A histidine on an exposed loop marks this binding site, with a hydrophobic patch of phenylalanine, isoleucine and methionine nearby. The target is a cytoplasmic protein from Actinomycetes, possibly a single domain of it, and its partner is a 63-residue minibinder. All structures and binding effects described here are predictions, not measurements.

Target sequence: MDREQLQEYATASAEDLPGSELTYPFGDNCDVWKVRGKIFMLQTQIAGEPIVVLKATPCDAMALRQEHADISAGYHMNKKHWITIHPDGDVDADLLDELVTDSYLLVVERLPSAQQETLAHVPRRSLTKHQPVRGQEGCRAQGNPQ

Starting binder: MSDRAISELVERQIRLQNVRLSGSDKREVRQILKRKLAVFPEEDVNLEEVARHYAEEVKRRSQ

Here is the predicted structure of the unmutated complex.
């Protein structure tokens, strides 16, 4: 995705998610997306380069960084649970939408059950379209993702 | 996170990076960290990386 599309497409994905809220705690410098007060996406810049920062499982974060040159560890965030998506790489609109949705679902699943029940159901996206590196030991059981 | 813990983090980054900051520059970096912690949960933020980045940034603007 190019420099002008990355954050625009991430915004489109995030704003369709149930209970998503856009906040501006630092004015125009960093857009912070929350669900029930919990952060699932950041949009900011590194030296003028637009980026998107998302939550992922440690296994997925590692696999995504290995598979995609335009995915790095979470900018200013916990490197085990956060990734950064850069423009001008091989992450396309479909993968970006999947990653935004997965970040949201990771956050939602850790909410108290009563809060989860107030949100419309969002099905988990399949990983078969843009598969992470297979065979990572200790992160998940051996097997096909579908 | 306490004010003492924030100050210790800033002083650590100054020592690790061999950076010299004025007292006013140190106060600015601490204020930036406090604003970040008001927004982001401590477990989600890499506080050492944030402190390092802004200590360098404040120094560059002072020159």

The binder's second helix lies against target P25 and F26, and its third helix meets the histidine, H76. The loop between these helices covers the hydrophobic patch and makes backbone hydrogen bonds with target H76 and N78. Each candidate is built on the current lead, the best design so far.

The first candidate swaps F to I at position 40, where the binder's loop rests on target F26, I39, L42 and M77. The predicted verdict is strongly beneficial, and this becomes the current lead. Isoleucine keeps all those partners except L42, so its compact, branched shape probably fits the patch better than a ring.

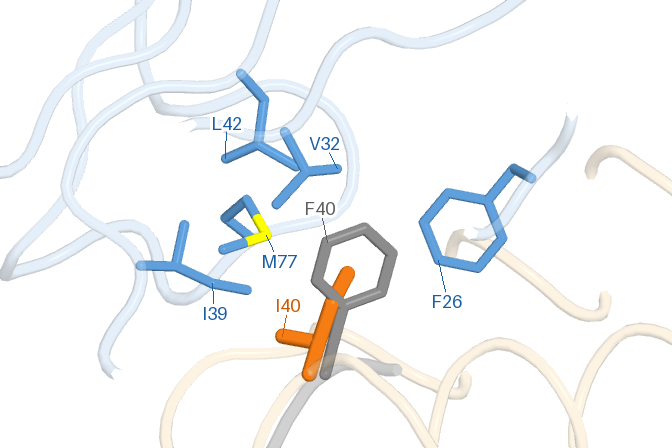
F to I at position 40, with the old side chain gray, the new one orange, and target F26, I39, L42 and M77 blue. The close-ups each come from a single predicted structure, whose polar contacts are dashed; the text follows the consensus of the predictions, so the two can differ.

Next come two swaps together: K to Y at position 36, which touches target F26 from the second helix, and K to Y at position 59, which has no lasting contact from the third. The pair is likely beneficial for binding, and both are carried forward. Y36 reaches target H76 as well as F26, binder E49 gains a hydrogen bond to that histidine, and Y59 stays uninvolved. The contacts point toward position 36, but this candidate cannot separate the two swaps.

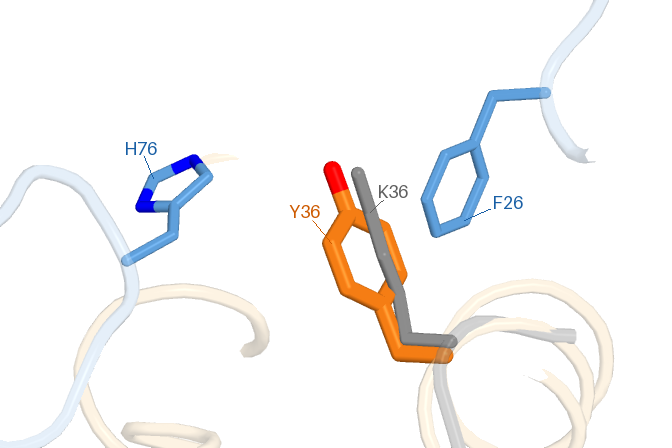
K to Y at position 36, beside target F26 and H76.

Another pair combines I to H at position 40, on the hydrophobic patch, with D to W at position 44, a loop residue hydrogen-bonded to target N78 and W82. Relative to the current lead, this greatly weakens the predicted association. No reliable bound arrangement emerges. A polar ring on the patch or a bulky one in the loop could be responsible.

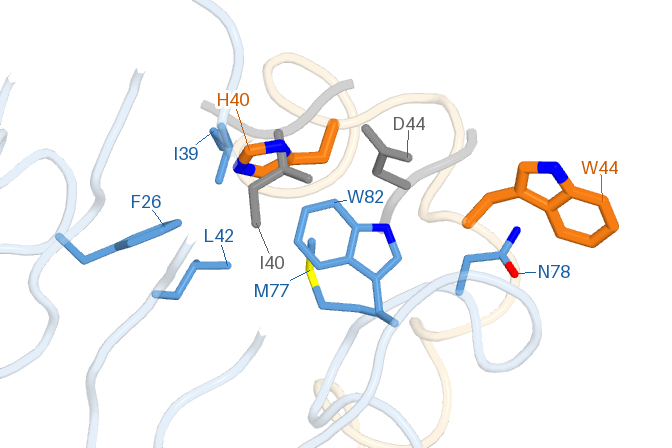
I to H at position 40 and D to W at position 44, overlaid on the earlier pose near target F26, M77, N78 and W82.

The swap V to L at position 45 alters a loop residue that only grazes target H76, M77 and N78. The modelled interaction keeps about the same strength, and valine stays. Leucine brushes the same residues just as lightly, so its extra carbon apparently adds little.

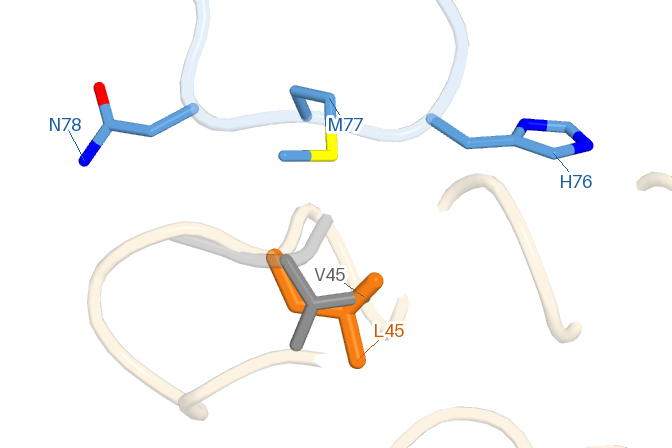
V to L at position 45, near target H76, M77 and N78.

With D to S at position 44, the binder trades a side chain that both leans on target W82 and hydrogen-bonds to it. Once serine is in the sequence, affinity is expected to be lower. The backbone bond to target N78 and the packing survive, but the hydrogen bond to W82 goes, plausibly because serine is too short.

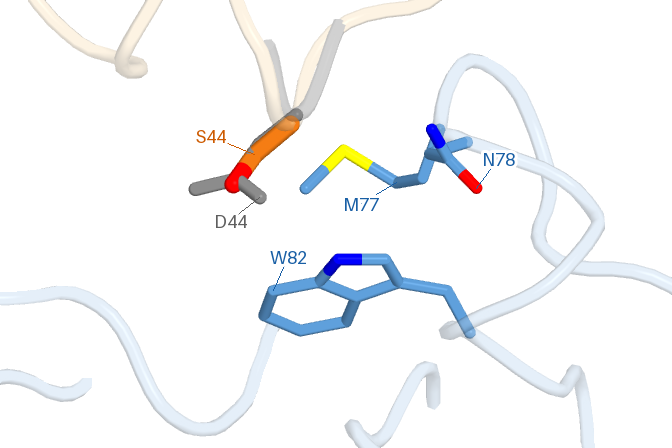
D to S at position 44, with target M77, N78 and W82.

Farther along the loop, N to R at position 46 replaces a residue that pairs its backbone with target H76 and nestles against H76 and M77. The computed verdict is strongly detrimental. The binder can no longer be placed with confidence, so poor room for the long, charged arginine is only a guess.

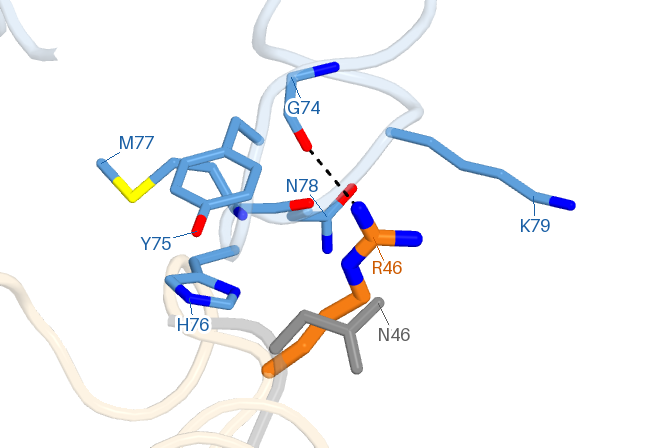
N to R at position 46, along the target loop from G74 to K79.

The swap N to L at position 46 puts a hydrophobic side chain of similar size against the same two target residues. It is likely to be very detrimental to binding. Leucine keeps the local contacts and adds target K79, but binder I40 loses target F26. The asparagine may help hold the loop in a shape that seats I40.

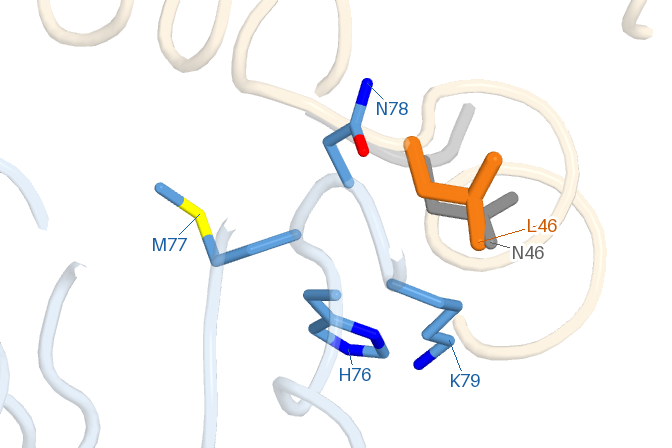
N to L at position 46, with target H76, M77, N78 and K79.

In the third helix, V to Y at position 50 enlarges a residue that sits against target H76. Relative to the current lead, it sharply weakens the computed association. No dependable pose remains, perhaps because tyrosine crowds the space the histidine occupies.

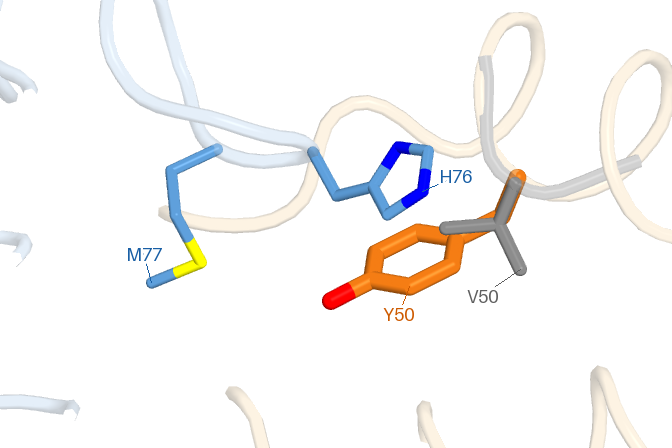
V to Y at position 50, near target H76 and M77.

Next door, E to R at position 49 replaces a glutamate that hydrogen-bonds to the backbone and ring of target H76 and forms a salt bridge with target K79. The predicted interaction loses a great deal of strength. Arginine only skims the histidine, while binder Y36 and I40 lose their packing on target H76 and F26, respectively. Turning an attractive charge pair into a repulsive one probably unsettles the wider interface.

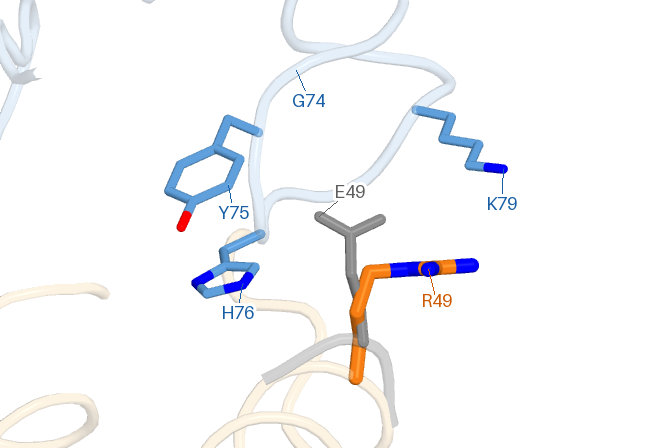
E to R at position 49, with target G74, Y75, H76 and K79.

The following candidate joins V to M at position 39, which touches target P25 and F26 from the second helix, with N to T at position 46, beside target H76 and M77. With both in place, predicted affinity is much lower. There is no trustworthy pose to inspect. The other swaps at position 46 make threonine a suspect, though methionine may contribute.

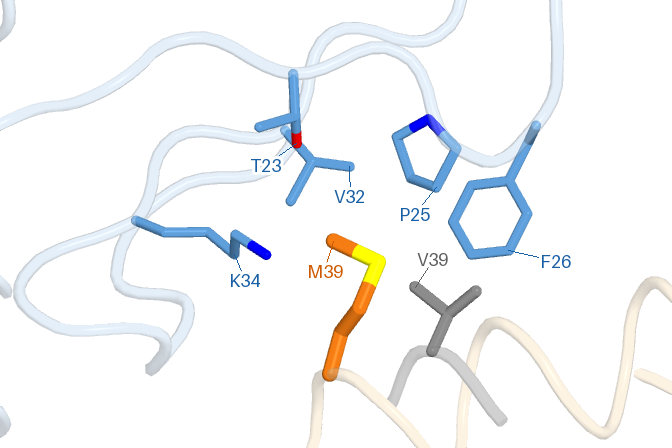
V to M at position 39, near target P25, F26, V32 and K34.

The swap N to W at position 46 brings a large aromatic ring to the contact with target H76 and M77. The verdict, as modelled, is strongly detrimental. Tryptophan retains the backbone bond and touches target M77 and K79, but stops packing against H76. As with leucine, backbone pairing alone seems insufficient without asparagine's small, polar side chain.

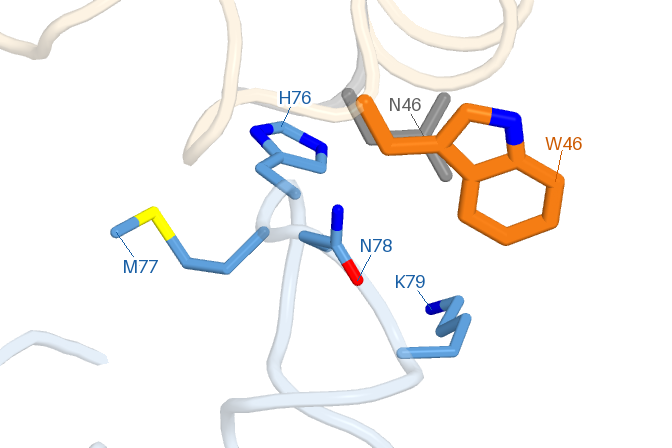
N to W at position 46, with target H76, M77, N78 and K79.

Back on the patch, I to V at position 40 trims one carbon from the residue touching target F26, I39 and M77. This is likely to be highly detrimental to binding. Valine keeps the latter two but misses F26. The position appears sensitive to size in both directions, with phenylalanine too bulky and valine too short.

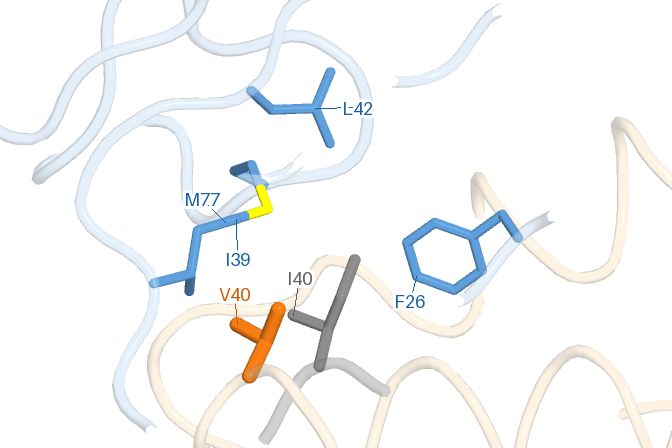
I to V at position 40, among target F26, I39, L42 and M77.

The swap V to S at position 39 makes the side chain against target P25 and F26 smaller and polar. It weakens the predicted association relative to the current lead. Serine keeps P25 and gains a backbone hydrogen bond to target K34, which apparently does not repay the lost hydrophobic contact with F26.

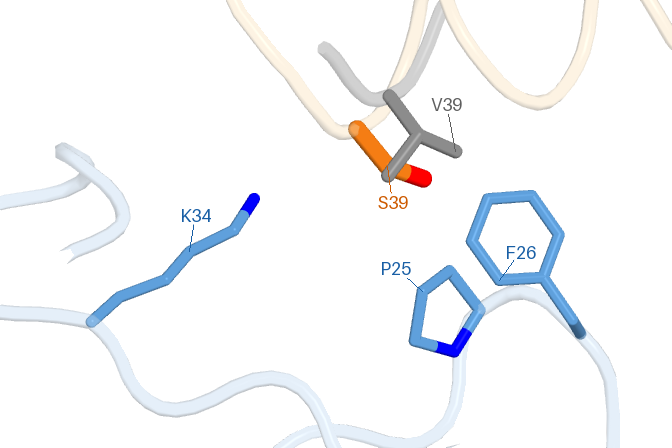
V to S at position 39, with target P25, F26 and K34.

In the third helix, H to D at position 53 replaces a histidine resting against target H76. The modelled interaction gains strength, and this candidate becomes the current lead. Aspartate keeps the contact and adds a hydrogen bond to H76. Binder Y36 switches from packing on that ring to hydrogen-bonding with it, while binder E49 gives up its own bond to the ring. A carboxylate probably suits the target histidine better than another histidine does.

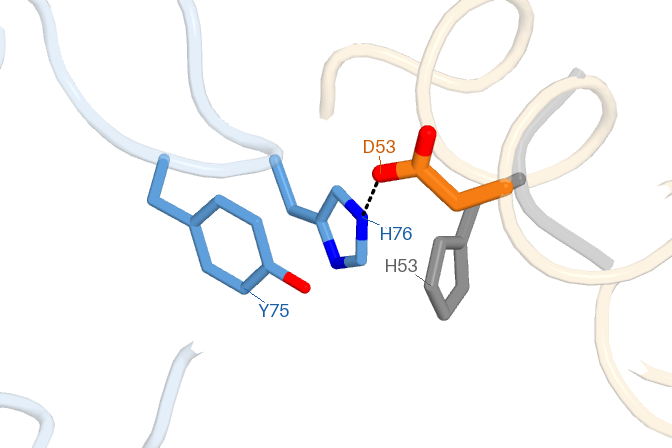
H to D at position 53, beside target Y75 and H76.

One helical turn on, E to L at position 56 changes a residue with no persistent target contact. With leucine there, expected affinity is about unchanged, and glutamate stays. Leucine does not engage the target either, which probably explains the indifference.

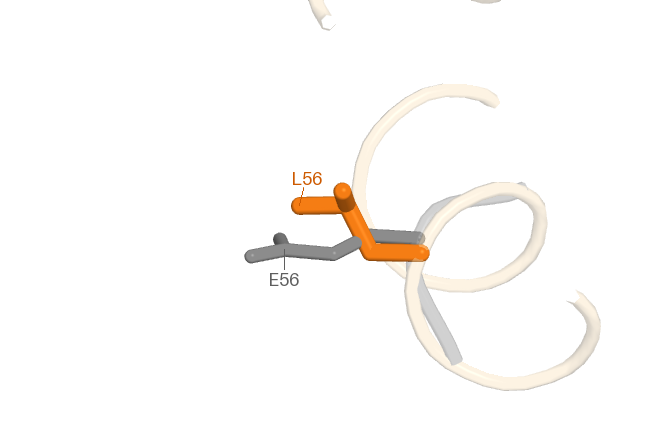
E to L at position 56, with no target residue close enough to draw.

The swap Y to K at position 36 restores lysine where tyrosine touches target F26 and hydrogen-bonds to target H76. The predicted verdict is inconsequential, so the current lead keeps tyrosine. Lysine holds only the F26 contact. Binder D53 may make the tyrosine's bond dispensable, or the earlier gain may have owed something to Y59; the contacts do not settle it.

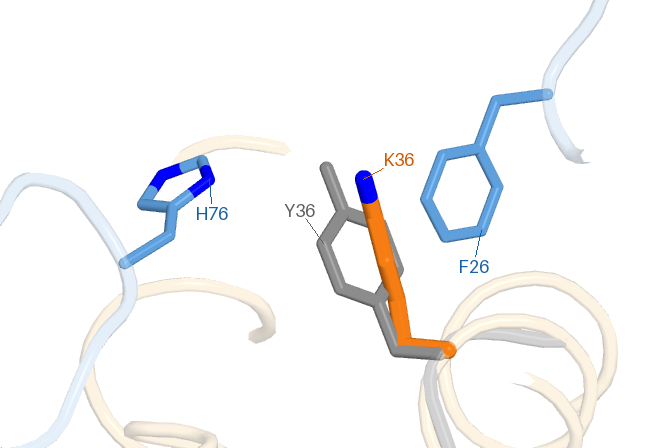
Y to K at position 36, beside target F26 and H76.

The best design overall carries Y36, I40, D53 and Y59. It is predicted to bind far better than the starting binder, with a confidently modelled interface.

Final binder: MSDRAISELVERQIRLQNVRLSGSDKREVRQILKRYLAVIPEEDVNLEEVARDYAEEVYRRSQ

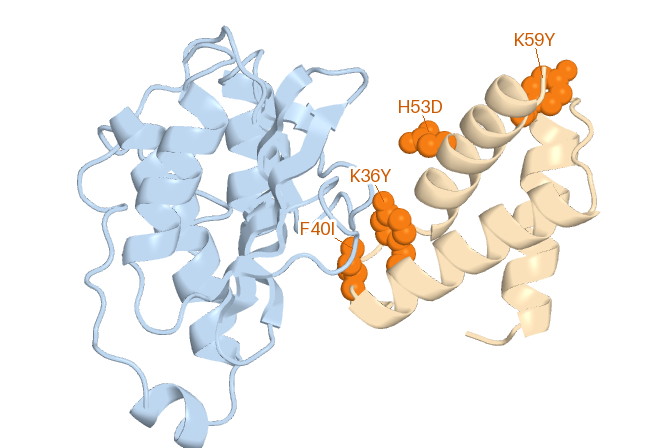
The final complex, with the target pale blue, the binder pale orange, and side chains that differ from the start as orange spheres.

The predictions favor a binder that fills the hydrophobic patch while surrounding target H76. On the patch side, they favor isoleucine at binder position 40 and valine at 39, both reaching target F26. In the binder's loop, they prefer asparagine at 46 and aspartate at 44, which pair with the target backbone, the aspartate also bonding to target W82. Around the histidine, they favor a small valine at binder position 50 and acids at 49 and 53, with E49 also bridging to target K79. Binder positions 45 and 56 tolerate leucine, and 36 accepts lysine or tyrosine when D53 is present. The swaps to avoid are a positive charge at 49, a large ring at 50, a shorter side chain at 39, 40 or 44, and replacement of the asparagine at 46.